Client: What surface does the binder cover on this target, the HicB family antitoxin of a type II toxin-antitoxin system from Polynucleobacter?

Consultant: It lies across exposed strands, nearby loops and a helix, a mix of hydrophobic and charged patches. The structures and binding effects here are a prediction model's presumably sensible guesses, not measurements.

Client: The target sequence is: MFRYPAILSKDGRNILVTFPDVPEAITFGKNESEALDKAIEALETGLSFYVDSRKPLPKPSRAKRGQKLISPSALESAKLGIYQAMMDQGIKKTELARRLGWHMPQIDRLFDLKHSSKFDQIESAANALGCHIEITVAA

The starting design, a 69-residue minibinder, is: DENFVQKFLKHLSPSEREAFLKLIGEPQEKFNREIKKEFVKLFFEQVEKGKSFEEIEKVMKEFIKEKLQ

Predicted starting complex, target first:
Amino acid sequence: MFRYPAILSKDGRNILVTFPDVPEAITFGKNESEALDKAIEALETGLSFYVDSRKPLPKPSRAKRGQKLISPSALESAKLGIYQAMMDQGIKKTELARRLGWHMPQIDRLFDLKHSSKFDQIESAANALGCHIEITVAA
Amino acid sequence: DENFVQKFLKHLSPSEREAFLKLIGEPQEKFNREIKKEFVKLFFEQVEKGKSFEEIEKVMKEFIKEKLQ
Repeated sequence: MFRYPAILSKDGRNILVTFPDVPEAITFGKNESEALDKAIEALETGLSFYVDSRKPLPKPSRAKRGQKLISPSALESAKLGIYQAMMDQGIKKTELARRLGWHMPQIDRLFDLKHSSKFDQIESAANALGCHIEITVAA
Repeated sequence: DENFVQKFLKHLSPSEREAFLKLIGEPQEKFNREIKKEFVKLFFEQVEKGKSFEEIEKVMKEFIKEKLQ
């Protein structure tokens, strides 16, 4: 689960959003609602730098009082989960492509957090890593 | 407790603060999103290198000028 604490700070007329665990994730809004909406994209962008550099994802800290927990979209969270599983197993992109019978551009798009991958491709990639995707829709 | 970004923003002039915030804050058309990504990457690369606020400011000003054409 990729829930990261966010700090909302006043900066003049704006609300600045920063993430203690993901310094690259930064944005602002004119009010709290707008700032929180933009925080999702900022977090996804910040995490994308780790994926692009083949670095381990930052571990989320426990939220302190007054901090907000922010998660990537469901689609991006699934892609991050696949990335984390690949990193944990020491498997390179080329080996994953081989297991799936995919060309490298398909693997590159899977790890492009801006690309809307199809769910069956995401599920296939998870299965190739010996993982399963579980989905819960909660009220 | 002020974080590094808040301290850096206080270092900038009002016009420089506005330019910085404009680049990081408005998710506009897809074009601006790529420029924002490059801006943020460059900024935090300088931070990791231990650059002073003045050095970071110069680098980021040059980036902004380059993108304005």

What does V5L/K41I do to the binder?

Consultant: Predicted affinity is lower. In the start, binder V5 on helix 1 rests against target I26, and binder K41 on helix 3 against target F49. The candidate has no reliable pose, so neither swap can be singled out.

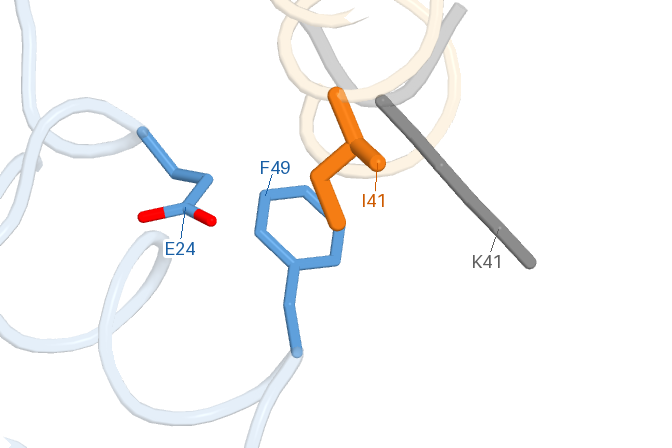
K41I overlaid on the earlier pose near target E24 and F49, with the old side chain gray, the new one orange and target residues blue. Only one of the repeated predictions is pictured each time, with dashes for its possible hydrogen bonds; the text goes by what most predictions agree on, which may be fewer bonds.

Client: And I24V/E26D, in helix 2?

Consultant: That is computed to be unfavorable. Binder I24 sits on target I26 and F28, while binder E26 pairs with target K38. Shorter side chains might reach less well, but the placement is too uncertain to tell.

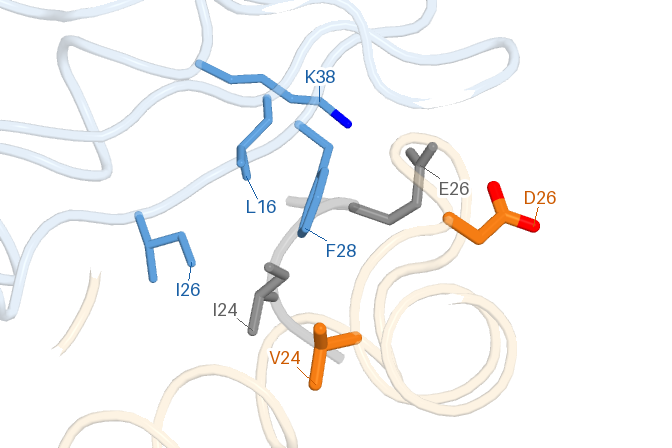
I24V/E26D beside target I26, F28 and K38.

Client: What about L21I/I24P/E26R?

Consultant: Predicted affinity is lower, with no dependable pose. Binder L21 and I24 both cover target F28 in the start. Proline could disrupt helix 2, and arginine would put a positive charge near target K38.

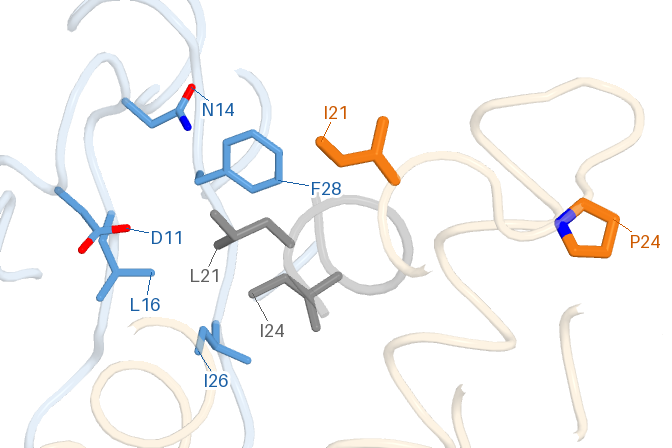
L21I/I24P overlaid on the earlier pose near target L16, I26 and F28.

Client: Suppose I24L comes alone?

Consultant: Predicted affinity is about the same. Leucine keeps target I26 but leaves F28, and binder G25 loses its backbone hydrogen bond to target K38. The start remains the incumbent.

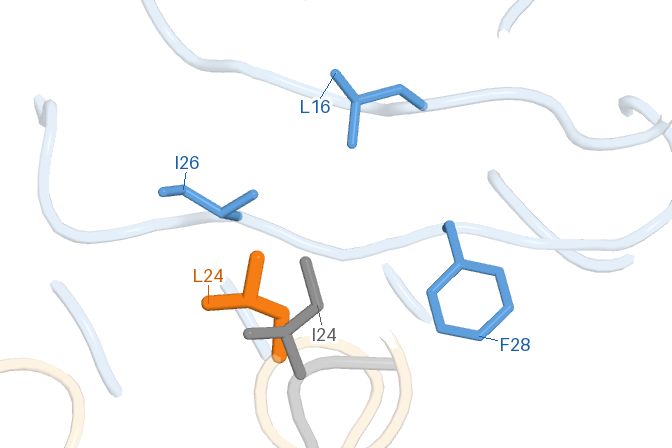
I24L beside target L16, I26 and F28.

Client: How does I24Y/K41V/F44Y fare?

Consultant: It is computed to be unfavorable. The original residues lie against target I26 and F28, F49, and P23 and E24, respectively. Tyrosine's bulk or hydroxyl may fit poorly, but without a trustworthy pose that is conjecture.

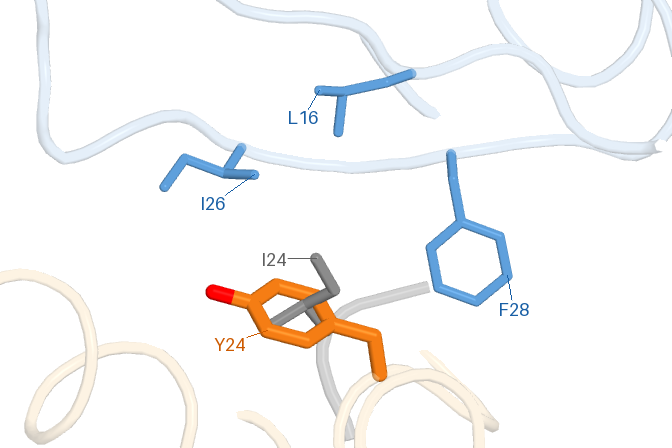
I24Y beside target L16, I26 and F28.

Client: And I24L/V40I?

Consultant: Predicted affinity is higher, making this the incumbent. Binder L24 touches target I26, and binder I40, on helix 3, meets target E24 and F49 as valine does. Since I24L alone is neutral, the gain probably involves isoleucine's extra carbon filling that spot better. Binder Q6 also gains a hydrogen bond to target S9, while binder R33 loses its salt bridge to target E41.

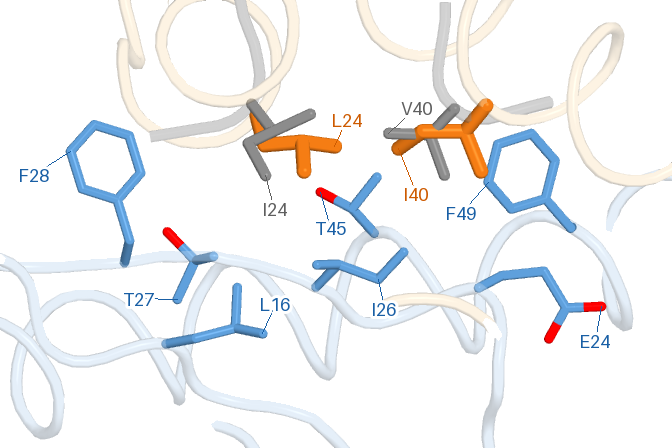
I24L/V40I among target E24, I26, F28 and F49.

Client: From there, what about Q6M/L24V/F44L?

Consultant: The computed effect is neutral, so the incumbent stays. Methionine trades the hydrogen bond to target S9 for packing on S9 and D11, keeping L16. Binder V24 retains target I26, and binder L44 retains target P23 and E24, so smaller hydrophobic residues seem tolerable in this combination.

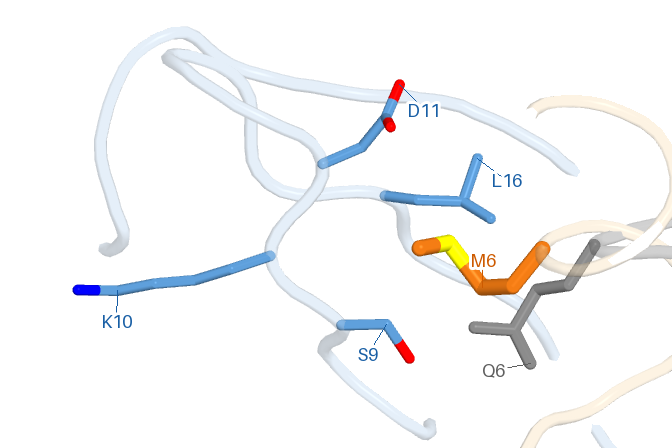
Q6M beside target S9, D11 and L16.

Client: What does G25K do?

Consultant: Predicted affinity is much higher, and this becomes the incumbent. In place of glycine's backbone hydrogen bond to target K38, lysine lies against target F28. The binder shifts, its N3 leaving target T18 to hydrogen-bond with the backbone of target F19 and P20. The benefit may lie in that repositioning as much as in lysine's own contact.

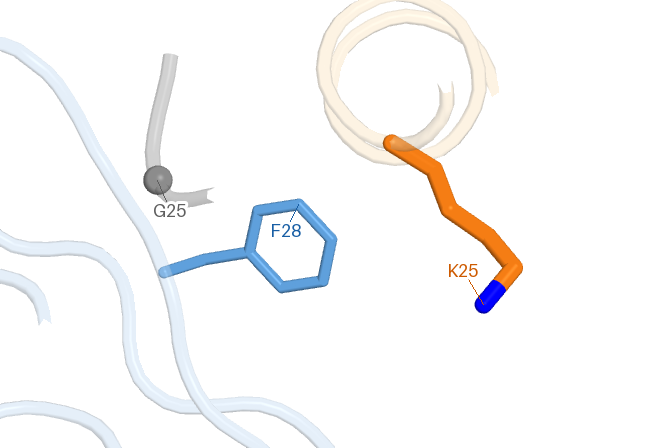
G25K beside target F28, with the old binder overlaid on the new pose.

Client: And R33Q, in helix 3?

Consultant: That is computed to be strongly unfavorable. Binder R33 forms salt bridges with target E44 and E76 and a hydrogen bond with T45. Glutamine gives these up, hydrogen-bonding to target E41 and still touching K114. This acidic patch apparently wants a long, positive side chain.

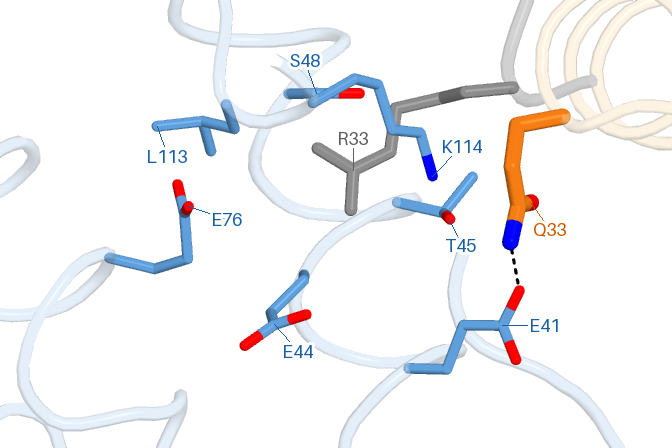
R33Q among target E41, E44, T45, E76 and K114.

Client: How about V5E?

Consultant: Predicted affinity is far lower, and no convincing pose emerges. Binder V5 rests on target I26, so the likely cost is forcing a charge against a hydrophobic surface.

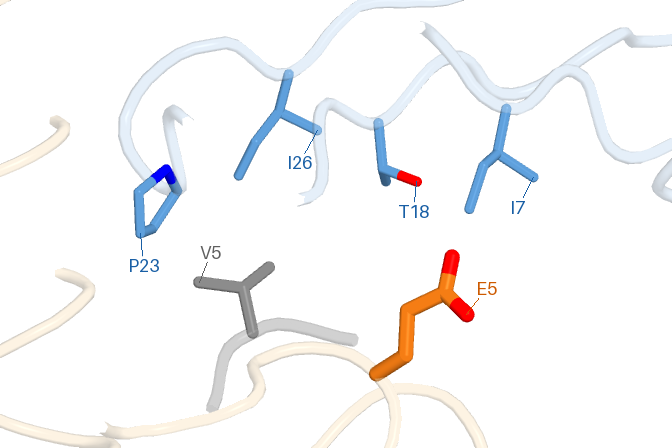
V5E overlaid on the earlier pose near target P23 and I26.

Client: What happens with D1M/F44D?

Consultant: The pair is computed to be highly unfavorable, and the binder docks differently. Position 1 merely grazes the target either way. Binder F44 covers target P23 and E24, whereas D44 ends up by target R13, N14 and F28. Aspartate may be repelled by target E24, though the swaps aren't separated.

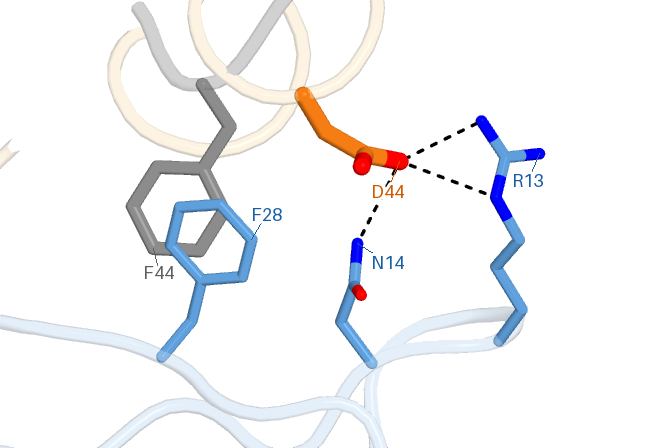
F44D near target R13, N14 and F28, with the old binder overlaid on the new pose.

Client: And K30N/I35L?

Consultant: Predicted affinity is higher, so both swaps join the incumbent. Neither position, in helices 2 and 3, touches the target consistently before or after. Binder K37 gains packing on target S48 and binder L21 loses target L16, but the contacts don't really explain the result.

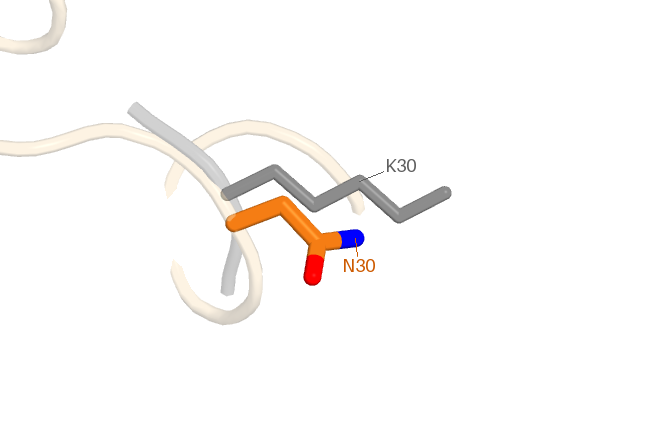
K30N, with no target residue near enough to draw.

Client: What of K25G/P27V/S52T?

Consultant: It is computed to be favorable and becomes the incumbent. Restored G25 only brushes target F28, and binder positions 27 and 52 make no lasting contact. Binder L24 gains packing on target I26, and binder Q28 moves its hydrogen bond from the backbone of target F28 to that of I26. Replacing proline may let helix 2 settle, but no swap is isolated. Lysine at 25 seems dispensable in this setting.

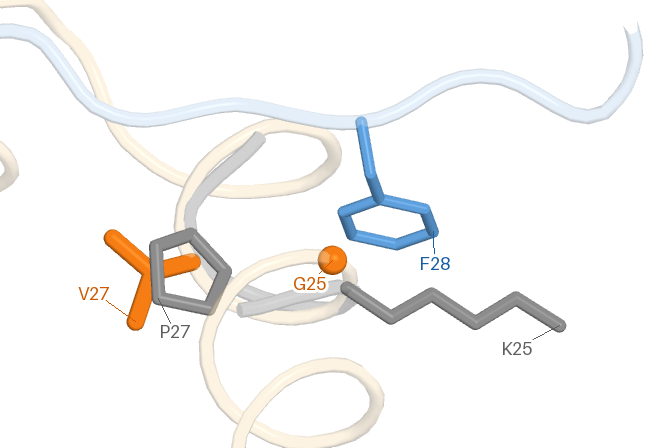
K25G/P27V near target F28.

Client: How does Q6E/L21A compare?

Consultant: Predicted affinity is lower. Binder E6 keeps glutamine's hydrogen bond to target T18, and binder A21 still reaches target F28, but binder Q28 loses its bond to the target I26 backbone. Alanine's thinner cover of the ring or the added charge could be responsible.

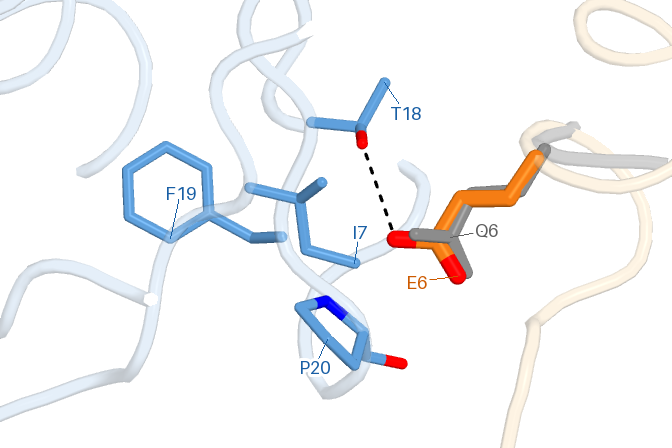
Q6E beside target T18 and P20.

Client: And K7R, in helix 1?

Consultant: Predicted affinity is essentially unchanged. Both residues are positive and neither holds on to the target, so the incumbent stands.

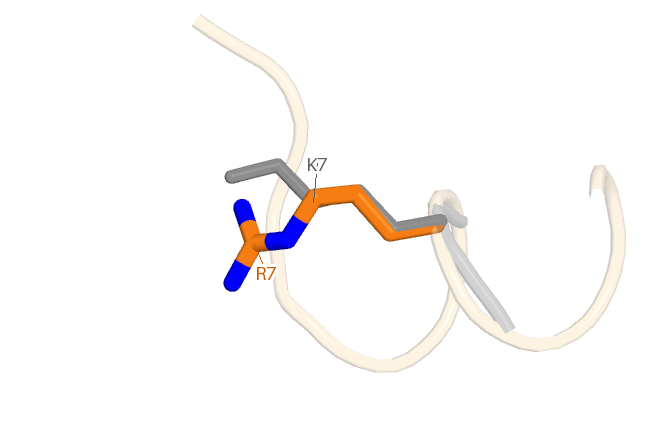
K7R, with no target residue within drawing range.

Client: What about Q28M/R33S/I40A?

Consultant: That is computed to be very unfavorable, with no credible pose. Methionine cannot reproduce the polar bonds of binder Q28 to target T27 and the I26 backbone. Serine lacks the charge for target E44 and E76, and alanine offers target F49 little. R33Q suggests that losing arginine could be enough, but all may contribute.

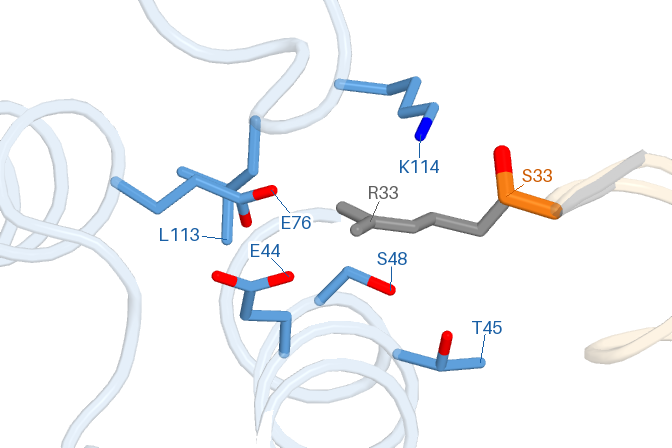
R33S overlaid on the earlier pose near target E44, T45 and E76.

Client: What does K36A change?

Consultant: Predicted affinity stays about level, and the incumbent holds. Binder K36 on helix 3 has a salt bridge to target E41, while alanine only skims target T45. Binder R33 picks up E41, which may compensate.

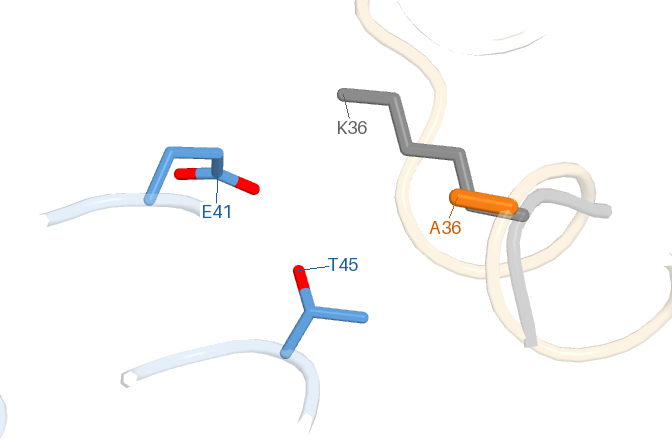
K36A beside target E41 and T45.

Client: And F63W?

Consultant: It is computed to be roughly neutral and isn't kept. Neither ring at this helix 4 position has a sustained contact with the target.

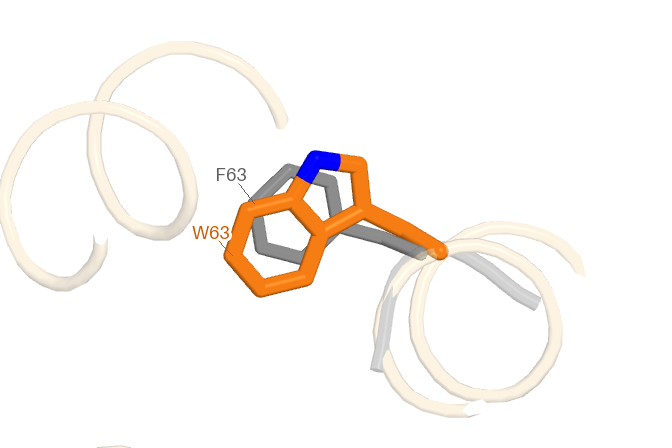
F63W, with no target residue close enough to show.

Client: Which design is best overall?

Consultant: The one carrying I24L/P27V/K30N/I35L/V40I/S52T, with glycine back at 25. Its predicted affinity is much higher than the start's, and its interface is modelled with confidence.

Its sequence is: DENFVQKFLKHLSPSEREAFLKLLGEVQENFNRELKKEFIKLFFEQVEKGKTFEEIEKVMKEFIKEKLQ

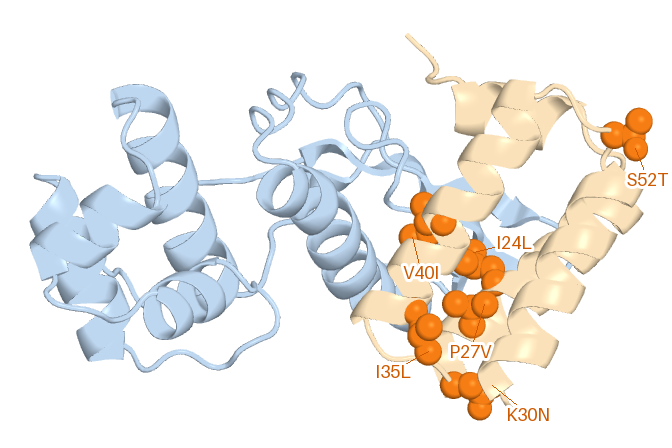
The final complex, with the target pale blue, the binder pale orange and side chains differing from the start as orange spheres.

Client: So what does this target want from a binder?

Consultant: The predictions favor arginine at binder position 33, facing target E44 and E76, and hydrophobic residues around it on the interface: valine at 5 on target P23 and I26, leucines at 21 and 24 over target F28 and I26, isoleucine at 40 on target F49, and phenylalanine, or perhaps leucine, at 44 on target P23 and E24.

Polar contacts complete the modelled interface, though none is tested alone: binder N3 and Q28 with the target backbone, binder Q6 with target T18, and binder R17 and K37 with target D11 and D52. Binder positions 7, 36 and 63 tolerate the swaps tried.

The predictions argue most clearly against removing the charge at 33 or adding a negative one at 5. Aspartate at 44, proline or tyrosine at 24, and alanine at 21 or 40 also look risky, though each appears only alongside other swaps.